# Redesigning a two-helix binding face against a bacterial nucleotidyltransferase domain

The target is a polymerase beta nucleotidyltransferase domain-containing protein from Bacteria; the sequence shown may be one domain of it. The binder is an 80-residue minibinder. Structures and binding outcomes alike are computed here, never measured at the bench, so whether any design really binds is unknown.

Target sequence: MPAAAHPRAAHAAWYPASVNLREALAAICRQFEVEALYVFGSRAAEVFACVQGLGALASSTSDVDVGVLPMSSRLSDPRERVRLADAMEHLLGGPRVDLVMLPEADPYLALDVVSGELLYCADAVRQAEYELYALRRAGDLAPFERERRALLLTGSTP

Starting binder sequence: MSEEEKIANEMIEFAKKLLKMYFEYSSMFDEEFEKVKKSGKITPEQLKKLSELDEIASELSKEHNEAINETIRFLKQIMK

Structure prediction before any mutation:
Amino acid sequence: MPAAAHPRAAHAAWYPASVNLREALAAICRQFEVEALYVFGSRAAEVFACVQGLGALASSTSDVDVGVLPMSSRLSDPRERVRLADAMEHLLGGPRVDLVMLPEADPYLALDVVSGELLYCADAVRQAEYELYALRRAGDLAPFERERRALLLTGSTP
Amino acid sequence: MSEEEKIANEMIEFAKKLLKMYFEYSSMFDEEFEKVKKSGKITPEQLKKLSELDEIASELSKEHNEAINETIRFLKQIMK
């Protein structure tokens, strides 16, 4: 029996050290019929590095914010969303995972999500098309803001 | 990832930067206009600054739309 300095760091995730987190995450995404998965918010870079095998998640009470582009109607069921979040929590070793469903997000939230880090996509072209859609949605607010600014300046000038 | 996919992603990142700059300048306009609302009048210097901020934001919006349209055309070409 080795007295071992069996390293807790080698098991920072709840999986054996030989498990590739990127591949395990991809398997979860395929199971739940996810088209694209993003991490965003304050822990985005940390989680991205962890999934790439470049670091471990720090102990923290902060949630991990995750954006989901669904491939099908599977994630219309709230119970399936809970199961997806639970699977990700187990994979990442215990931080809470807060899911944002991109089809339900307002334009500013969707922009924030796609400005984070991409963890998985099923198809690179469909993912790029979604990001263009999100950028166009947010950008389409600009003409209304220009008109508002023009009215403000007209109403304020002598 | 193919070379074309890398190019498309770079084009999308450029469009993201333009949109973020748009929101920054739009916010600066709103902040400056709050000073006008508080004072109840606008100086020639404030009018000039507000007009410049509006023009920059509008130009960034146009550049963003052009970048989006160019990226869509590029994606359609590589799908053929």

The site poses a mixed chemical problem. The target offers a mostly helical surface where greasy residues (Leu111, Leu132, Leu135, Leu152, Leu153) alternate with charged ones. Arg146, Arg148 and Arg149 crowd one end, while Glu129 and Glu131 lie elsewhere along the surface. A binder must cover the grease and still answer the charges. The starting design does this with two helices, called helix 1 and helix 2 below, and it serves as the first incumbent.

## 1. Phe29Tyr + Phe33Leu

Both replacements are in helix 1. In the incumbent, Phe29 lies against target Arg149 and Leu153, and Phe33 covers Leu152 and Ser156.

As far as binding the target goes, the pair is predicted to be detrimental, and the incumbent stays. Tyr29 makes only slight contact with Arg149, Ala150 and Leu153, while Leu33 reaches Leu153 alone. Binder Asp54 also loses its salt bridge with Arg149, although Asp30 gains one. Weaker aromatic cover is a plausible reason, but the two replacements cannot be separated.

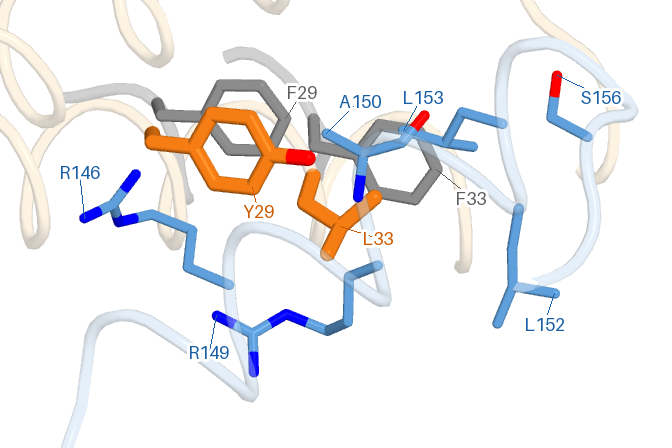
Close-up of Phe29Tyr + Phe33Leu, with the old side chains in gray, the new ones in orange and target residues Arg146, Arg149, Ala150, Leu152, Leu153 and Ser156 in blue. Only one of the repeated predictions is pictured each time, with dashes for its possible hydrogen bonds; the discussion ignores those that don't recur across predictions.

## 2. Lys16Asn

Lys16, in helix 1, does several jobs: its side chain hydrogen-bonds to the backbone of target Val114, it lies along Val114 and Leu135, and it forms a salt bridge with Glu131.

For binding to the target, Lys16Asn is predicted to be severely harmful, and the incumbent stays. Asn16 hydrogen-bonds to Ser115 and still touches Leu135, but the Val114 contacts and the salt bridge are gone. The likely reason is charge: neutral asparagine cannot pair ionically with Glu131.

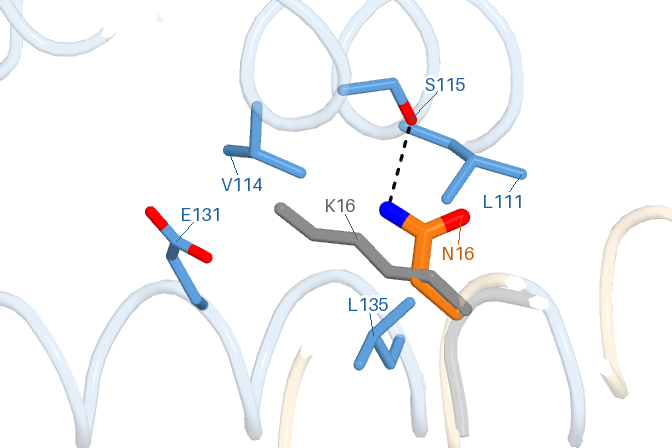
Close-up of Lys16Asn, with target residues Leu111, Val114, Ser115, Glu131 and Leu135.

## 3. His64Arg

His64 sits in helix 2, where its side chain hydrogen-bonds to the backbone of target Leu135 and rests against that residue.

Per the computation, His64Arg appears to compromise binding badly, and the incumbent stays. The model does not place Arg64 reliably, so there are no new contacts to interpret. Arginine is longer and fully charged, which may suit a spot beside a leucine poorly, but that is a tentative inference.

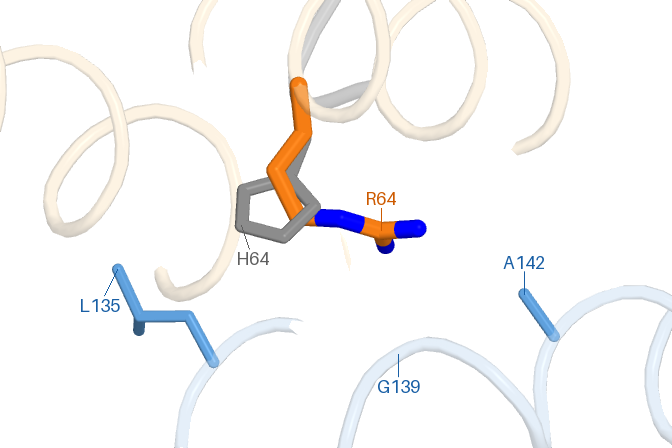
Close-up of His64Arg, with target residues Leu135, Gly139 and Ala142.

## 4. His64Thr + Leu75Tyr

Both positions are in helix 2. His64 makes the Leu135 contacts just described; Leu75 lies against target Ala128.

With His64Thr + Leu75Tyr in place, the binder is predicted to bind the target about as before, so the incumbent stays. Thr64 holds no steady contact. Tyr75 hydrogen-bonds to the backbone of Val125 and spreads over Val125, Ala128, Glu129 and Leu132. Elsewhere, Asp54 loses its salt bridge with Arg146, while Tyr22 gains a hydrogen bond to Arg149. Gains from the larger, aromatic Tyr75 may offset losses at position 64, though neither effect is isolated.

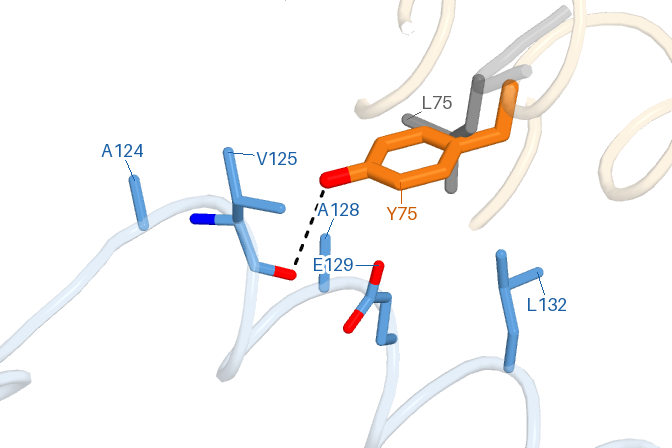
Close-up of Leu75Tyr, with target residues Ala124, Val125, Ala128, Glu129 and Leu132.

## 5. Lys20Glu + Phe29Val

Both replacements are in helix 1. Lys20 only grazes target Ser115, whereas Phe29 covers Arg149 and Leu153.

So, the Lys20Glu + Phe29Val mutant versus the incumbent: the mutant is predicted to bind far weaker, and the incumbent stays. Neither new side chain is placed reliably. Valine is smaller than phenylalanine and not aromatic, so lost cover over Arg149 and Leu153 is one possibility, but the charge reversal at position 20 could matter too.

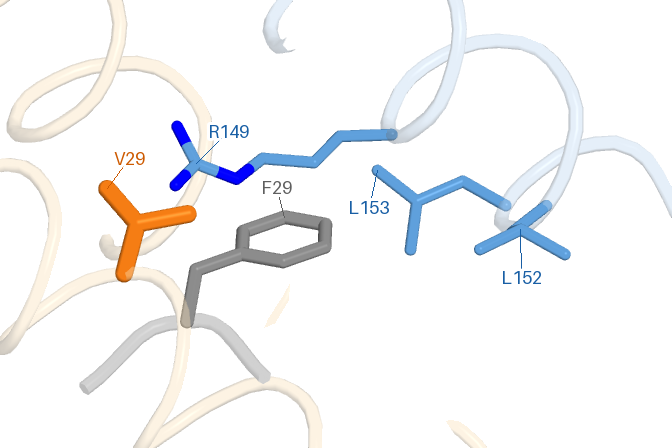
Close-up of Phe29Val, with target residues Arg149, Leu152 and Leu153.

## 6. Tyr22Phe + Phe23Leu

These neighbors are in helix 1. Tyr22 rests on target Ala142; Phe23 fills space against Tyr108 and Leu111.

As far as binding the target goes, this pair is predicted to be detrimental, and the incumbent stays. Phe22 keeps the Ala142 contact. Leu23 keeps Tyr108 but loses Leu111, and Asp54 loses its salt bridge with Arg146. The smaller side chain at position 23 probably covers less of the greasy surface, though the pair leaves the blame shared.

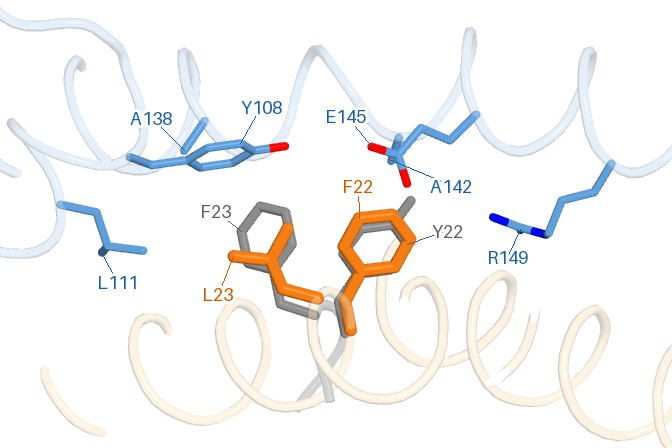
Close-up of Tyr22Phe + Phe23Leu, with target residues Tyr108, Leu111, Ala138, Ala142, Glu145 and Arg149.

## 7. Asp54Phe

Asp54, in helix 2, faces the arginine-rich end. It forms salt bridges with target Arg146 and Arg149 and lies against Arg149.

For binding to the target, Asp54Phe is predicted to be harmful, and the incumbent stays. Phe54 touches more residues (Arg146, Arg149, Ala150 and Leu153) but has no charge to offer the arginines. Asp30 picks up a salt bridge with Arg149, which does not appear to be enough compensation.

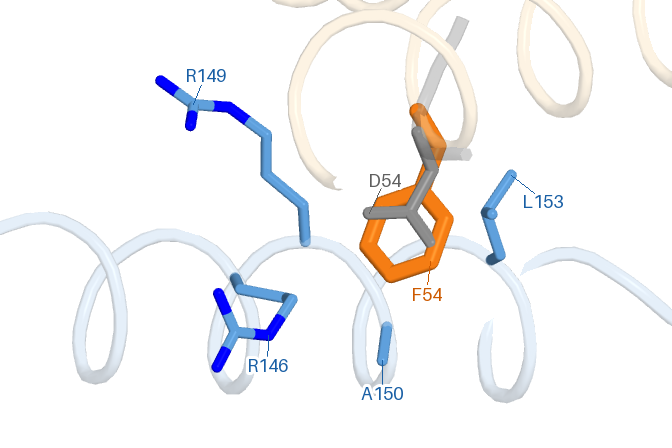
Close-up of Asp54Phe, with target residues Arg146, Arg149, Ala150 and Leu153.

## 8. Lys16Gln + Leu50Phe

Lys16 holds the Val114, Leu135 and Glu131 contacts described earlier. Leu50, in helix 2, rests on target Leu153.

Per the computation, Lys16Gln + Leu50Phe appears to compromise binding, and the incumbent stays. Gln16 behaves much as Asn16 does, hydrogen-bonding to Ser115 and touching Leu135 without the salt bridge. Phe50 keeps Leu153. The missing positive charge opposite Glu131 is again the likelier culprit, but Leu50Phe is not tested alone.

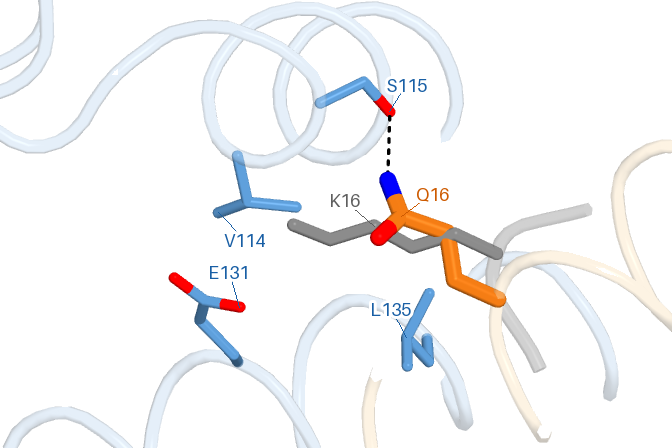
Close-up of Lys16Gln, with target residues Val114, Ser115, Glu131 and Leu135.

## 9. Leu19Val

Leu19, in helix 1, bridges two greasy target residues, Leu111 and Leu135.

With Leu19Val in place, the binder is predicted to bind the target less readily, and the incumbent stays. Val19 keeps Leu111 and touches Ala138, but loses Leu135. Asp54 also loses its salt bridge with Arg146. A shorter side chain probably fills this greasy spot less well.

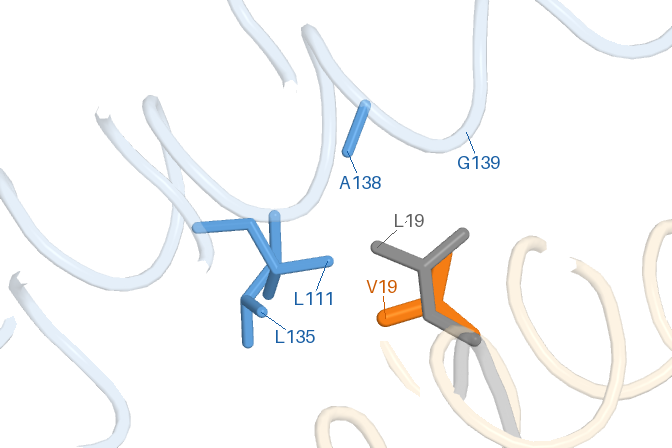
Close-up of Leu19Val, with target residues Leu111, Leu135, Ala138 and Gly139.

## 10. Thr71Ser

Thr71, in helix 2, rests against target Leu132. Serine keeps the hydroxyl and drops a methyl group.

So, the Thr71Ser mutant versus the incumbent: the mutant is predicted to bind tighter, and it becomes the new incumbent. Ser71 still touches Leu132. Meanwhile Asp54 loses its salt bridge with Arg146, and Ser58 loses its contact with the same arginine. The contacts do not explain the gain.

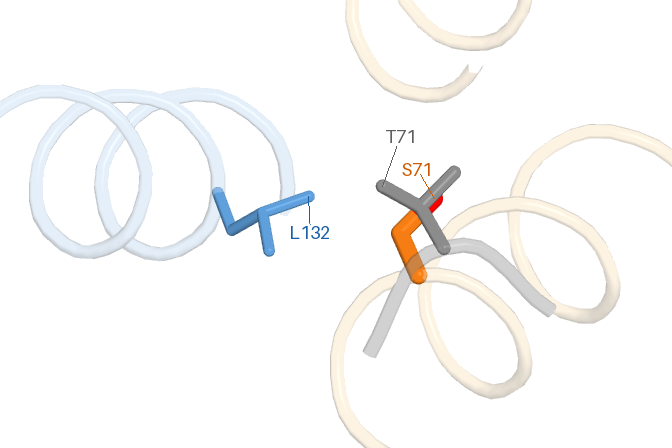
Close-up of Thr71Ser, with target residue Leu132.

## 11. Ser58Asn + Ile68Val

Both replacements are in helix 2, on top of Thr71Ser. Ser58 now only grazes target Arg146 and Arg149; Ile68 rests on Leu135.

As far as binding the target goes, the pair is predicted to be beneficial, and both replacements are carried forward. Asn58 lies against Arg146 and hydrogen-bonds to Arg149, while Val68 keeps Leu135. Asp54 also reaches Leu153. Asparagine's larger polar side chain plausibly engages the arginines better, but the share owed to Ile68Val is unknown.

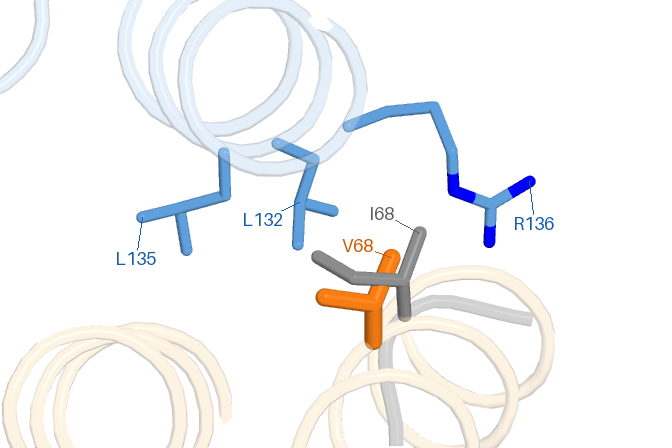
Close-up of Ile68Val, with target residues Leu132, Leu135 and Arg136.

## 12. Ala15Gly + Phe23Trp

Both positions are in helix 1. Ala15 makes slight contact with target Leu135; Phe23 covers Tyr108, Leu111 and Ala138.

For binding to the target, Ala15Gly + Phe23Trp is predicted to be harmful, and the incumbent stays. Gly15 still grazes Leu135. Trp23 keeps Tyr108 but shifts to Leu141 and Glu145, giving up Leu111 and Ala138. Tryptophan may simply be too large here, though Ala15Gly could contribute.

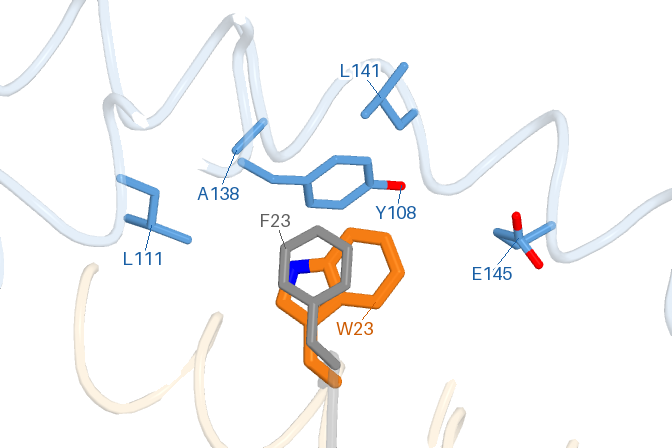
Close-up of Phe23Trp, with target residues Tyr108, Leu111, Ala138, Leu141 and Glu145.

## 13. Lys20His + Met79Gln

Lys20, in helix 1, barely meets target Ser115. Met79, near the end of helix 2, lies against Val125 and Glu129.

Per the computation, Lys20His + Met79Gln appears to boost binding, and both replacements join the incumbent. His20 rests on Leu111 and hydrogen-bonds to Ser115. Gln79 keeps Val125 and hydrogen-bonds to Glu129. Each new side chain adds a polar partner the old one lacked, a plausible reason for the gain, though its division between them is unknown.

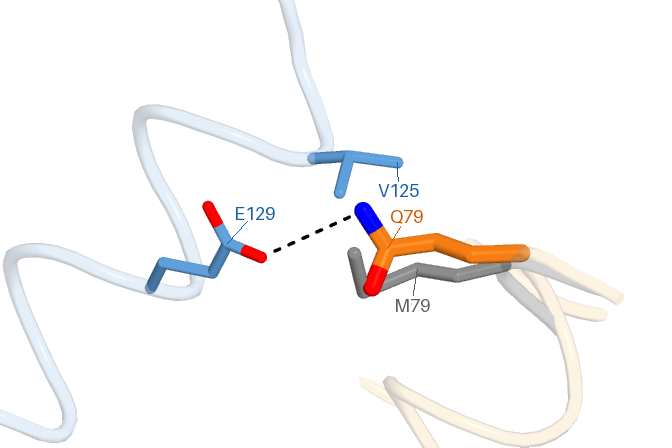
Close-up of Met79Gln, with target residues Val125 and Glu129.

## 14. Glu5Arg + Asn69Pro

Glu5, early in helix 1, touches target Ala124. Asn69, in helix 2, hydrogen-bonds to Arg136.

With Glu5Arg + Asn69Pro in place, the binder is predicted to bind the target less readily, and the incumbent stays. Arg5 only brushes Ala124 and Val125, and Pro69 holds no steady contact. Proline's side chain has no polar group to replace the bond to Arg136, a likely but unisolated cause.

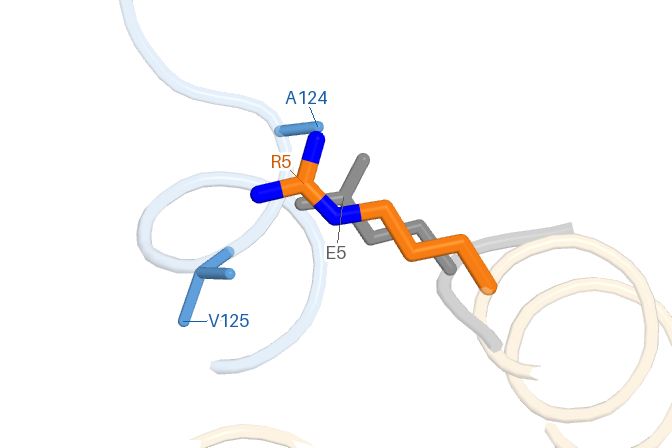
Close-up of Glu5Arg, with target residues Ala124 and Val125.

## 15. Glu13Pro + Ala57His

Glu13, in helix 1, sits uncomfortably near target Glu131, like charge facing like. Ala57, in helix 2, grazes Arg149.

So, the Glu13Pro + Ala57His mutant versus the incumbent: the mutant is predicted to bind far weaker, and the incumbent stays. Pro13 makes no steady contact, while His57 rests on Arg149. His20 loses Leu111. Proline tends to disrupt helices, which may outweigh any relief from the charge clash, but the pair does not prove it.

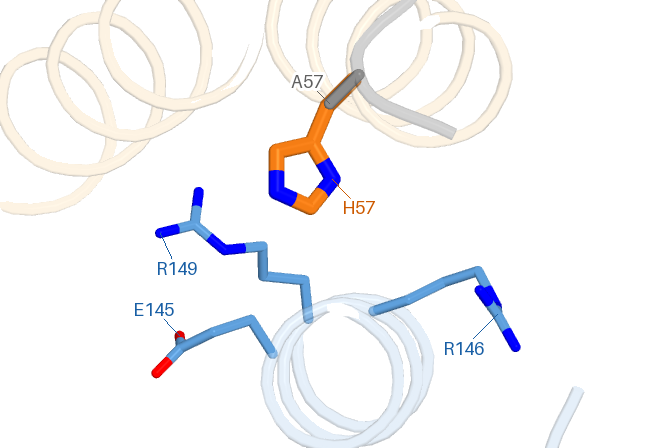
Close-up of Ala57His, with target residues Glu145, Arg146 and Arg149.

## 16. Phe29Trp + Asp54Arg

Phe29 covers target Arg149 and Leu153. Asp54 touches the same two residues and forms a salt bridge with Arg149.

As far as binding the target goes, this pair is predicted to be strongly detrimental, and the incumbent stays. Trp29 meets Arg149 and Ala150 but not Leu153. Arg54 finds a salt bridge with Glu147 and touches Ala150. Tyr22 and Ser26 both lose hydrogen bonds to Arg149. Placing positive charge near the target's arginines is probably unfavorable, though Phe29Trp may share the blame.

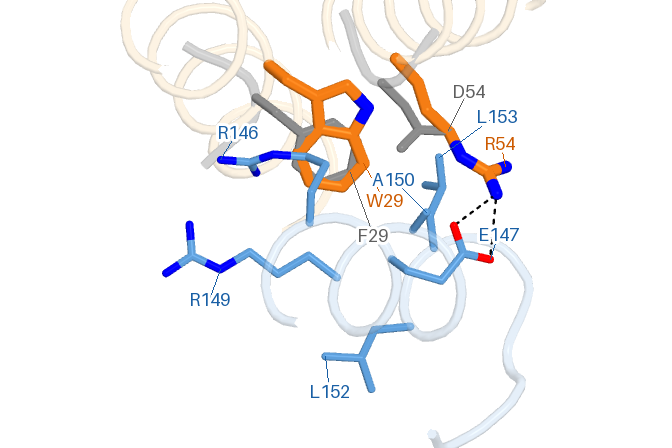
Close-up of Phe29Trp + Asp54Arg, with target residues Arg146, Glu147, Arg149, Ala150, Leu152 and Leu153.

## 17. Ser26Asn

Ser26, in helix 1, hydrogen-bonds to target Arg149.

For binding to the target, Ser26Asn is predicted to be inconsequential, so the incumbent stays. Asn26 keeps the bond to Arg149 and adds one to Glu145, while Asp30 no longer sits close to Glu145. The contacts do not explain why the extra bond brings no predicted benefit.

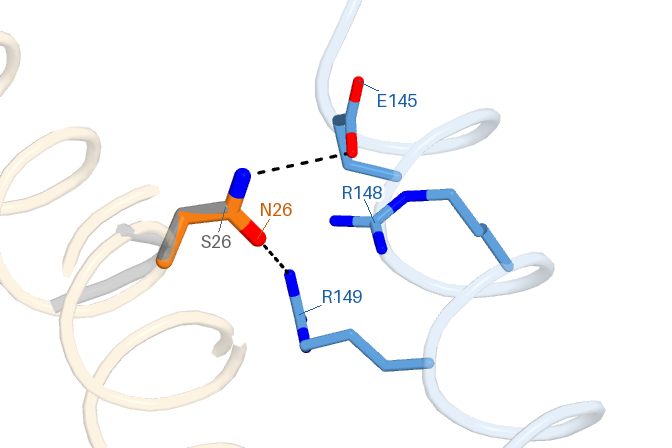
Close-up of Ser26Asn, with target residues Glu145, Arg148 and Arg149.

## 18. Ile12Val + Leu19His

Both positions are in helix 1. Ile12 lies against target Ala128 and Leu132; Leu19 covers Leu111 and Leu135.

Per the computation, Ile12Val + Leu19His appears to compromise binding, and the incumbent stays. Val12 touches Glu131 and Leu132, and His19 keeps only Leu111. His20 loses both its contacts. A more polar side chain probably suits the greasy spot at position 19 poorly, with Ile12Val a possible contributor.

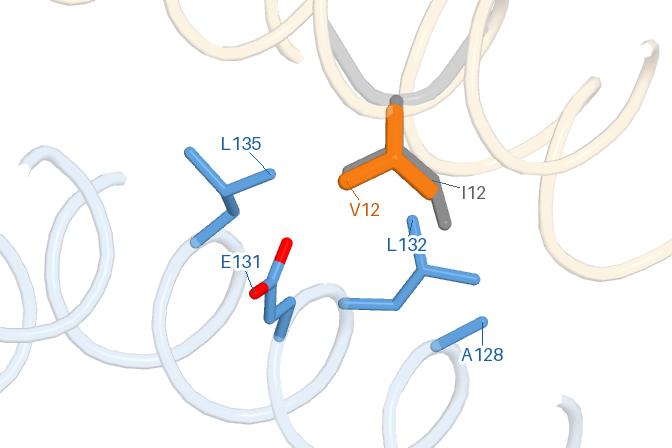
Close-up of Ile12Val, with target residues Ala128, Glu131, Leu132 and Leu135.

## 19. Ala15Val + Asp54Glu

Ala15 grazes target Leu135. Asp54 holds its salt bridge with Arg149 and touches Arg149 and Leu153. Glutamate keeps the negative charge on a longer side chain.

With Ala15Val + Asp54Glu in place, the binder is predicted to bind the target far less readily, and the incumbent stays. Val15 rests more fully on Leu135, but Glu54 touches only Ala150. Asp30 trades its salt bridge with Arg148 for one with Arg149. The extra length at position 54 may misplace the charge, although Ala15Val is not ruled out.

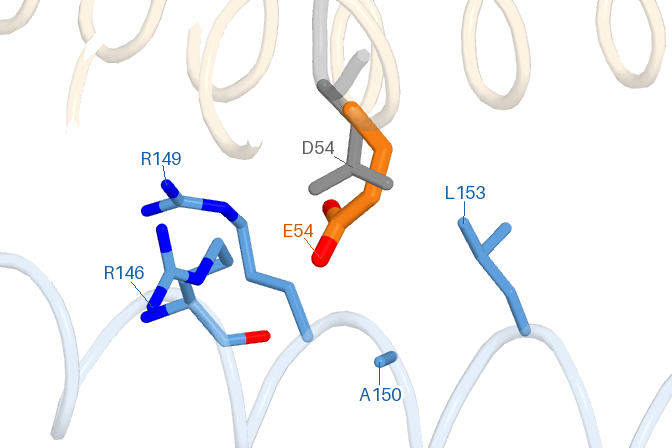
Close-up of Asp54Glu, with target residues Arg146, Arg149, Ala150 and Leu153.

## The final design

The last incumbent is the overall best. It carries Lys20His, Ser58Asn, Ile68Val, Thr71Ser and Met79Gln, and is predicted to bind far better than the starting design.

Final binder sequence: MSEEEKIANEMIEFAKKLLHMYFEYSSMFDEEFEKVKKSGKITPEQLKKLSELDEIANELSKEHNEAVNESIRFLKQIQK

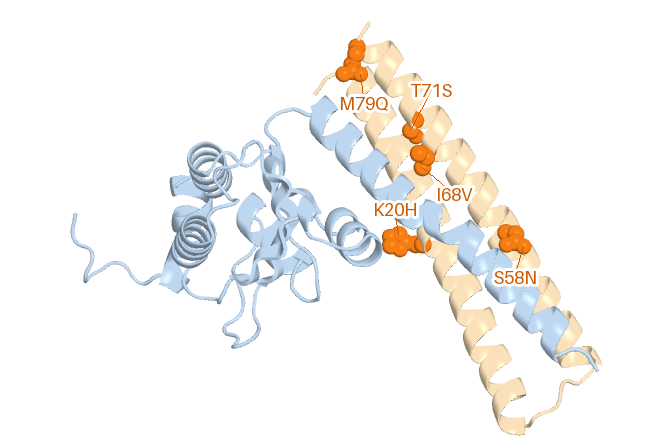
The whole final complex, with the target in pale blue, the binder in pale orange and the side chains that differ from the start as orange spheres.

## What this target wants from a binder

The predictions favor a greasy core on helix 1. Position 19 wants leucine, since valine alone weakens predicted binding and histidine does so in a pair. Phenylalanine is favored at 23 and 29 over every alternative tried, though always in paired replacements.

Charge must match its surroundings. Position 16 wants lysine opposite target Glu131; asparagine alone is costly, and glutamine fares poorly in a pair. Position 54 wants aspartate facing Arg149: phenylalanine alone is worse, and the pairs containing arginine or glutamate are much worse.

On helix 2, arginine is best avoided at 64, while threonine is tolerated alongside Tyr75. Serine is favored at 71 for reasons the contacts leave open. Polar side chains that can reach a partner look useful: Asn58 toward Arg149, His20 toward Ser115 and Gln79 toward Glu129, each supported only as part of a pair. Proline at 13 or 69 appears only in losing pairs and is best avoided within these helices. More contacts alone do not promise a better prediction; the kind of contact matters as well.